The target is the type III secretion system protein PrgE from Vagococcus.

Target sequence: MQYTRPTGVRKSISKEFEVGNHQAMIKKVTRLPGDKKKKKDTFMIHLEGVHGESILSFLTFDTPFTNENLQYLLASIEDNGVAIPDMSFRYNRETYEFLYGKNVFINVAEGKYKGKKQNQVTGFITLKEYQQENF

Starting nanobody sequence: EVQLVESGGGLVQAGGSLRLSCAASGFTYPIIFMDWYRQAPGKQRVVVASIDYDGDTEYSNSVKGRFTISRDNAKNTVYLQMNSLKPEDTAVYYCAASTPAEKALRLKEYWGQGTQVTVSS

The two are predicted to dock like this:
């Protein structure tokens, strides 16, 4: 074989989370601002698993589900050994800077995307929930 | 009302060009991905081009180099510039948009009605 230098940059192969409960880390938080009318402010949360898995999750503000979703996200962070600061958790710089790099527990379930089977996050979960098989 | 409205389809000679548009309205959540799919007669619907919120694009191998997806975030509109059209590109082209679901921390997908593209020899 004659050597030919490869061209381009190889991308890492992303592994999919399997269905079930997992440990993960918040690798990145992307701010998706809404508008003054209908569109809501959202954090797009990039999660990485212990085996290099990748998945997206979303925290949307000013919905009937925002407070519950945020409470479980923070409880999951707390259960990973982080004291939760006394601050206003909302769509702001302090909140996304706090979330960045934090370890969490997540539940992943079967879903569909682009006509293909693709697993998706169903929630951030507590340590107690993480330890249960049927969550 | 959530709506995706496609336009720009039609009949074109092989080697020609068309530009498809898809205008999104009524969305409460940010649109994370906008995609073009196509469905040829007797075939499954397949993705041909995708663009994310940052403008990063992906293409199927069959259209790479000939088709260009682009997005105007201010208008919530996605475009598909189709050049060097071949008879094999004949299909119904569908616009799709993916947003966070309200209750779940996952994506929900919305579809347009489709626009016919016919490429004659």
């Amino acid at each position: 074989m004659q050597y030919t230098r490869p061209t381009g940059v190889r991308k890492s192969i992303s592994k999919e989370f399997e269905v079930g409960n997992h440990q993960a880390m918040i690798k990145k938080v992307t701010r998706l601002p809404g508008d003054k009318k209908k569109k809501k402010d959202t954090f797009m949360i990039h999660l990485e698993g212990v085996h290099g898995e990748s998945i997206l999750s979303f925290l949307t503000f000013d919905t009937p589900f925002t407070n519950e979703n945020l409470q479980y996200l923070l409880a999951s962070i707390e259960d990973n050994g982080v004291a939760i600061p006394d601050m206003s958790f909302r769509y702001n710089r302090e909140t996304y800077e706090f979330l960045y790099g934090k370890n969490v527990f997540i539940n992943v379930a079967e879903g569909k995307y682009k006509g293909k089977k693709q697993n998706q996050v169903t929630g951030f979960i507590t340590l107690k929930e993480y330890q249960q098989e049927n969550f | 009302e959530v709506q995706l409205v496609e336009s720009g389809g039609g009949l074109v000679q092989a080697g020609g060009s068309l530009r498809l548009s898809c205008a999104a309205s009524g969305f409460t959540y940010p649109i994370i991905f906008m995609d073009w799919y196509r469905q040829a007669p007797g075939k499954q619907r397949v993705v041909v081009a995708s663009i994310d919120y940052d403008g990063d694009t992906e293409y199927s191998n069959s259209v790479k180099g000939r088709f260009t997806i682009s997005r105007d975030n201010a208008k919530n509109t996605v475009y598909l510039q189709m050049n060097s059209l071949k008879p094999e590109d004949t299909a119904v082209y569908y616009c799709a948009a993916s947003t966070p679901a309200e209750k779940a921390l996952r994506l929900k997908e919305y579809w347009g009605q489709g626009t016919q593209v016919t490429v004659s020899s």

None of these binders has been made or assayed, so all structures and outcomes are predictions.

What happens with phenylalanine in place of Tyr29, in the binder's CDR1 (numbering sequentially along each chain)? The mutation is predicted to weaken binding. Tyr29 rests against the target's Thr60 and Thr63, whereas the phenylalanine design cannot be placed reliably on the target. Only a hydroxyl is removed, which suggests that a polar tip suits the surface around these threonines.

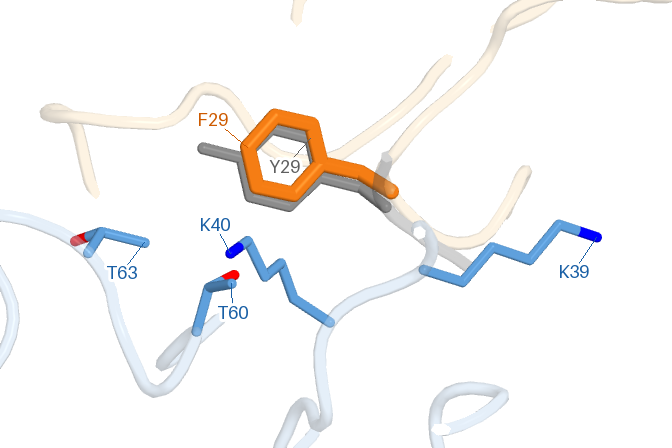
Phenylalanine in place of Tyr29, with the old side chain gray, the new one orange, and the target's Lys39, Lys40, Thr60 and Thr63 blue. Throughout, dashed lines are the polar contacts of just the one model drawn; the discussion ignores those that don't recur across predictions.

How does phenylalanine fare in place of Ser98, in CDR3? The calculation disfavors it. Serine only grazes the target's Tyr113, and although two aromatic rings might stack, no dependable binding arrangement emerges. There may be too little room for a ring at the base of this loop.

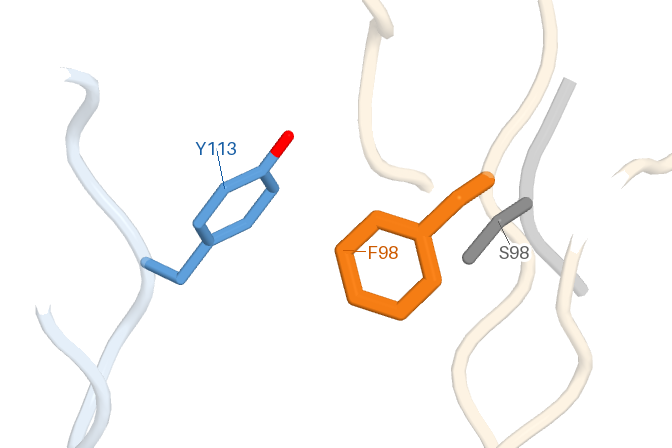
Phenylalanine in place of Ser98, beside the target's Tyr113.

What about asparagine in place of Arg106, further along CDR3? Predicted binding is about the same, so arginine stays. Arginine lies against the target's Gln120 and Thr122, while asparagine keeps to Gln120 and hydrogen-bonds with it. The binder's Leu107 loses its backbone hydrogen bond to Gln120, but its Ser98 and Glu109 engage the target's Tyr113, perhaps balancing the exchange.

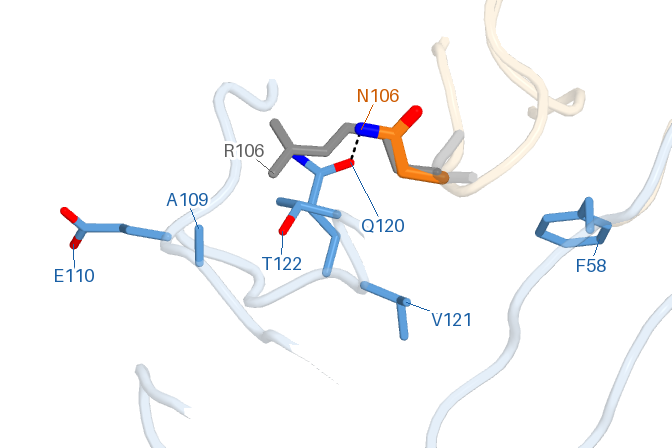
Asparagine in place of Arg106, near the target's Phe58, Glu110, Gln120 and Thr122.

What is the effect of proline in place of Tyr53, in CDR2? It is a large predicted loss. Tyrosine leans on the target's Met44, and with proline the model finds no convincing complex. Proline removes an aromatic partner for methionine and also restricts the backbone, and either could be responsible.

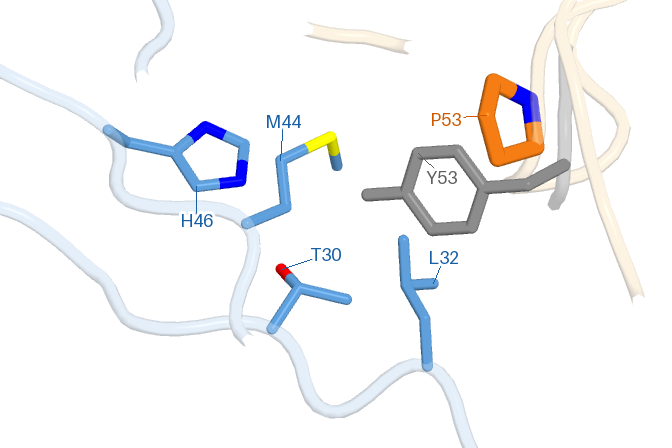
Proline in place of Tyr53, overlaid on the earlier design's pose, with the target's Leu32, Met44 and His46.

How does the framework respond to tyrosine in place of Ser50, at the edge of CDR2? This design underperforms in silico. Serine hydrogen-bonds to the target's Lys114, but with tyrosine the binder's placement becomes uncertain. Tyrosine carries its hydroxyl much farther from the backbone, probably too far for the same bond.

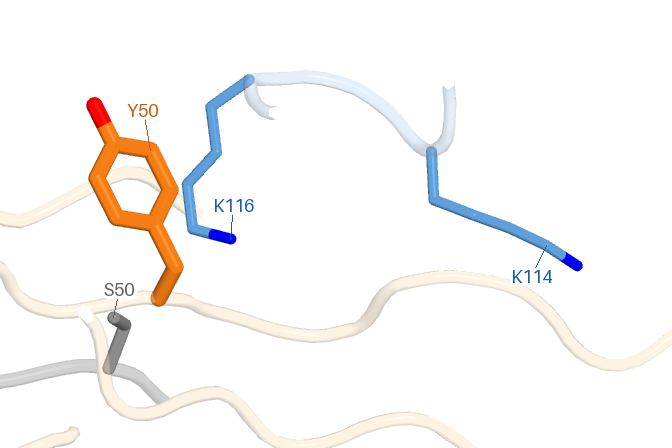
Tyrosine in place of Ser50, with the target's Lys114 and Lys116.

What follows from asparagine in place of Pro100, in CDR3? The predicted effect is strongly negative. Proline sits against the target's Phe58, and the asparagine design has no well-defined bound position. A flexible, polar residue seems a poor substitute for a ring that both stiffens the loop and meets an aromatic surface.

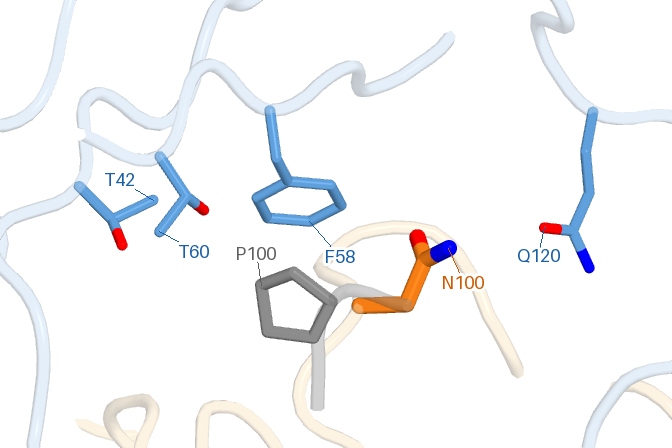
Asparagine in place of Pro100, overlaid on the earlier design's pose, with the target's Thr42, Phe58 and Thr60.

And phenylalanine in place of Pro100? It too is heavily disfavored by the calculation, again without a trustworthy model of the complex. Hydrophobicity alone therefore seems insufficient beside the target's Phe58. Together, the two mutations point to proline's compact shape or its hold on the backbone.

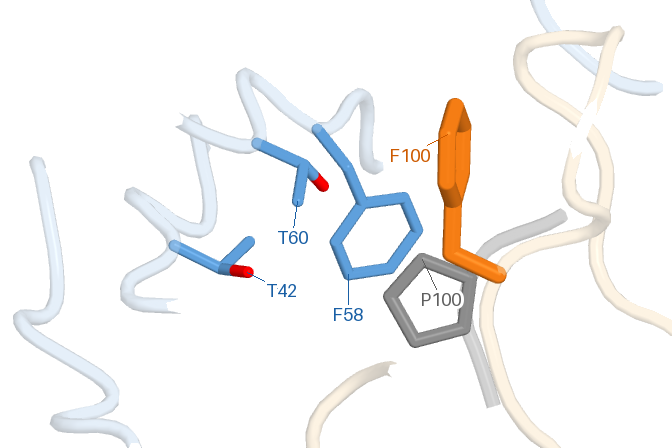
Phenylalanine in place of Pro100, near the target's Thr42, Phe58 and Thr60.

What does serine do in place of Lys103, in CDR3? The prediction hardly moves, and the starting sequence remains the working design. Both residues touch the target's Phe65, so this contact appears to need neither lysine's length nor its charge.

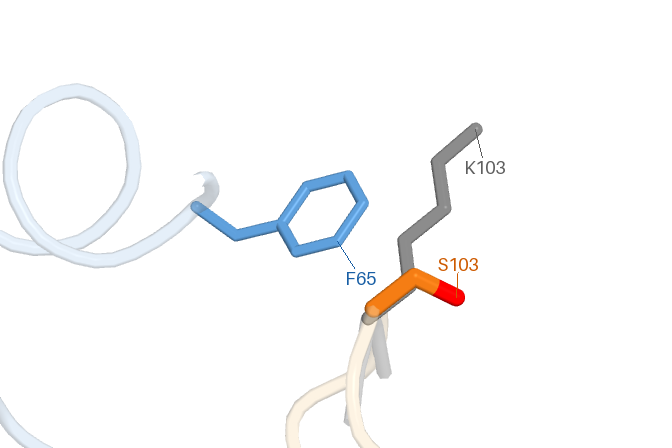
Serine in place of Lys103, beside the target's Phe65.

How about tryptophan in place of Tyr53, back in CDR2? This mutation is predicted to strengthen binding and joins the working design. Like tyrosine, tryptophan rests on the target's Met44, while elsewhere the binder's Thr28 stops packing against the target's Lys40. No new partner appears, but the broader ring may cover the nonpolar methionine more fully.

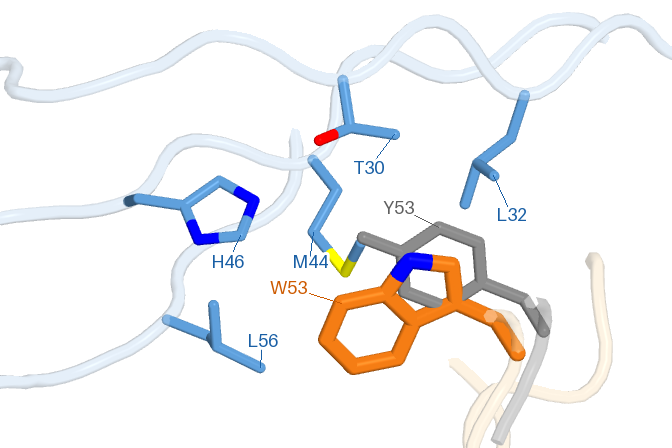
Tryptophan in place of Tyr53, with the target's Leu32, Met44, His46 and Leu56.

With Trp53 carried forward, what comes of aspartate in place of Ala101, in CDR3? The calculation is indifferent, and alanine stays. Neither residue has a lasting contact with the target, so the charge probably faces solvent. Among other shifts, the binder's Thr28 moves its backbone hydrogen bond from the target's Lys40 to Asp35, and the binder's Ile32 leaves the target's Met44.

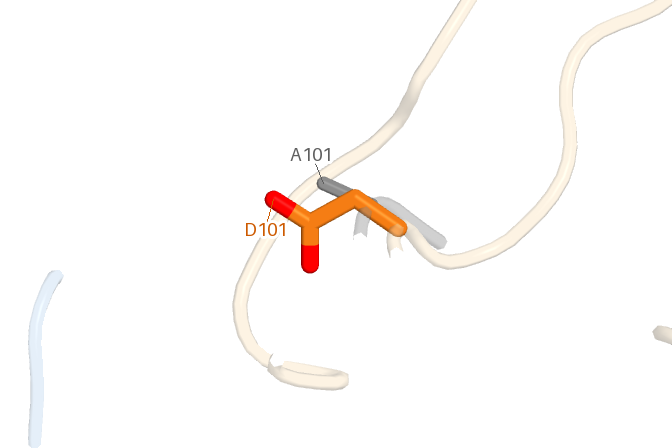
Aspartate in place of Ala101, with no target residue near enough to draw.

What happens with tyrosine in place of Glu109, near the end of CDR3? The result is a predicted loss against the working design. Glutamate only brushes the target's Lys114, and the tyrosine design yields no reliable bound structure, so the contacts leave the loss unexplained.

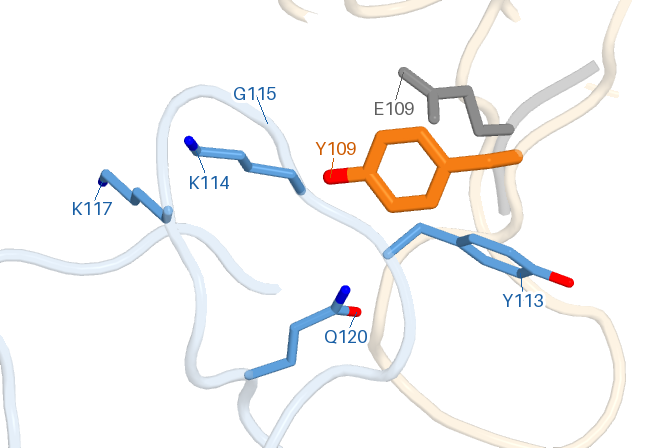
Tyrosine in place of Glu109, near the target's Tyr113, Lys114 and Gln120.

How does tyrosine fare in place of Ala104, in the middle of CDR3? It performs about equally in silico and is not kept. Alanine has no persistent partner, and the much larger ring merely skims the target's Phe58 and Thr122. The binder's Tyr29 and Glu102 gain contacts with the target's Lys40 and Pro64, respectively, possibly offset by its Ile32 parting from the target's Met44.

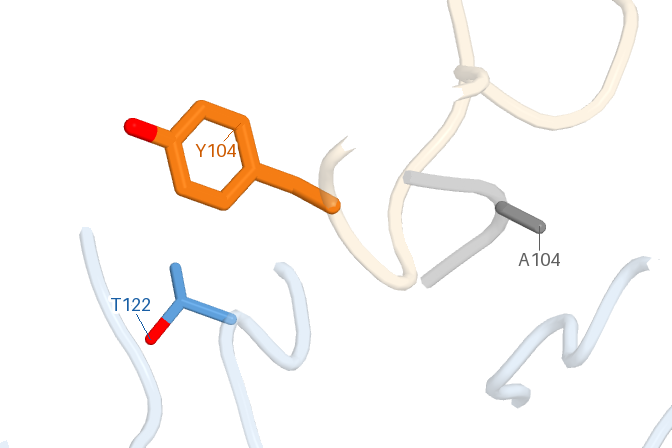
Tyrosine in place of Ala104, with the old binder overlaid on the new pose beside the target's Thr122.

And glycine in place of Ala104? The calculation favors it, and Gly104 joins Trp53 in the working design. Glycine itself only lightly touches the target's Phe58, Thr60 and Asn69, but its neighbor Leu105 gains a backbone-to-backbone hydrogen bond with Phe58. The binder's Thr28 and Tyr29 also settle against the target's Lys40. Glycine plausibly lets the loop bend or approach in a way that alanine and tyrosine do not.

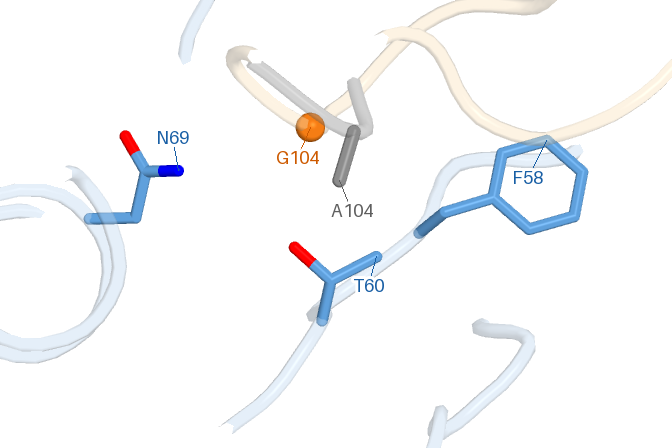
Glycine in place of Ala104, with the target's Phe58, Thr60 and Asn69.

What does reversing a charge do, with arginine in place of Glu109? Predicted binding is essentially unchanged, so glutamate stays. In the working design, Glu109 now hydrogen-bonds to the backbone of the target's Lys114, whereas arginine lies along the neighboring Tyr113. That contact may compensate for the lost bond and for lost CDR1 packing, including that of the binder's Phe33 on the same tyrosine.

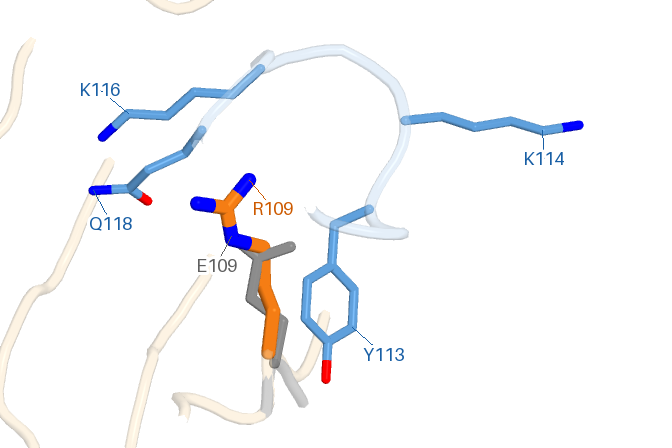
Arginine in place of Glu109, near the target's Tyr113, Lys114, Lys116 and Gln118.

What about tyrosine in place of Glu109, now that Gly104 is present? This design outperforms the working design in silico and replaces it. Tyrosine trades the hydrogen bond to the target's Lys114 for contact with Tyr113, where an aromatic ring may fit better than arginine. The binder's Thr28 loses its backbone bond to the target's Lys40, and its Pro30 and Phe33 leave the target's Thr42 and Tyr113, respectively. Only Gly104 distinguishes this design from the earlier one with Tyr109, suggesting that a change mid-loop alters what the loop's end can accommodate.

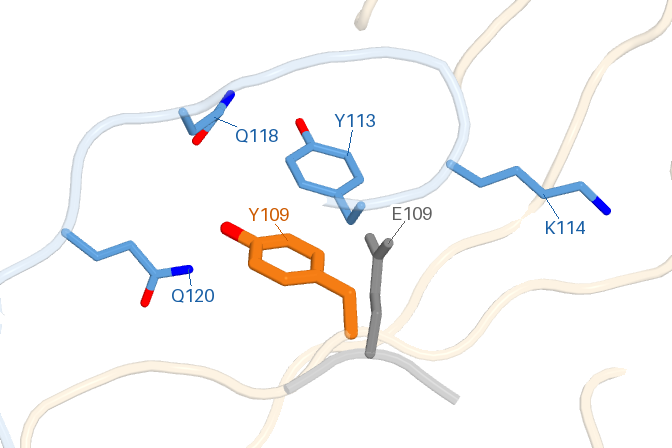
Tyrosine in place of Glu109, with the target's Tyr113, Lys114, Gln118 and Gln120.

What is the effect of glycine in place of Arg106, in the same loop? It is predicted to weaken binding greatly. Arginine presses against the target's Gln120, while glycine scarcely reaches Phe58, Gln120 or Val121. CDR1 gains some contacts but loses those with the target's Met44 and Leu56, and the binder's Glu102 loses its backbone hydrogen bond to the target's Thr60. Since asparagine is tolerated in the starting design, the likely need is a side chain that reaches Gln120 or steadies the loop, charged or not.

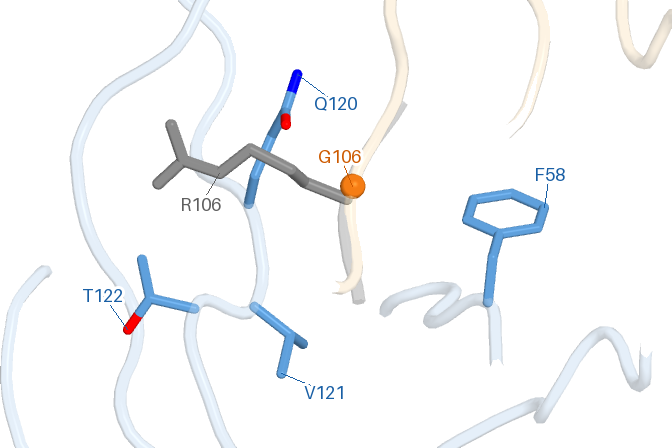
Glycine in place of Arg106, near the target's Phe58, Gln120, Val121 and Thr122.

The best design overall has tryptophan in place of Tyr53, glycine in place of Ala104 and tyrosine in place of Glu109. It is a large predicted gain over the start, with an interface modelled at moderate confidence.

Final sequence: EVQLVESGGGLVQAGGSLRLSCAASGFTYPIIFMDWYRQAPGKQRVVVASIDWDGDTEYSNSVKGRFTISRDNAKNTVYLQMNSLKPEDTAVYYCAASTPAEKGLRLKYYWGQGTQVTVSS

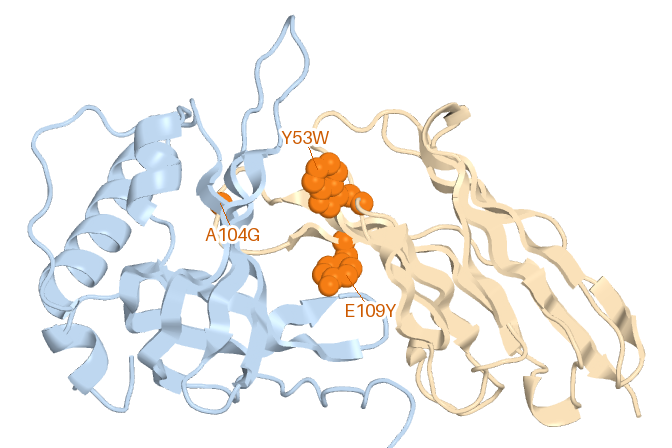
The whole final complex, with the target pale blue, the binder pale orange and the mutated side chains as orange spheres.

The predictions favor a binder that covers the target's hydrophobic strand surface with nonpolar side chains. The binder's Pro30 meets the target's Leu32, its Ile32 and Trp53 meet Met44, its Phe33 meets Leu56, and its Ile32, Pro100 and Leu107 gather around Phe58. A broad aromatic ring is preferred at binder position 53, proline at 100 and tyrosine at 29. A second patch, around the target's Tyr113, takes aromatic partners: the binder's Tyr109 and its framework residues Tyr37 and Trp111.

The predictions also favor a CDR3 that lies close enough to hydrogen-bond through its backbone, with Glu102, Lys103, Leu105 and Leu107 together reaching the target's Ser57, Phe58, Thr60, Asn69 and Gln120. Glycine at binder position 104 appears to help, and Tyr109 is favored only alongside it. Position 106 seems to need a side chain that reaches Gln120, while 101 and 103 tolerate the mutations tried. The calculations argue against bulky rings at binder positions 50 and 98, proline at 53, glycine at 106, removing the hydroxyl of Tyr29, and replacing Pro100.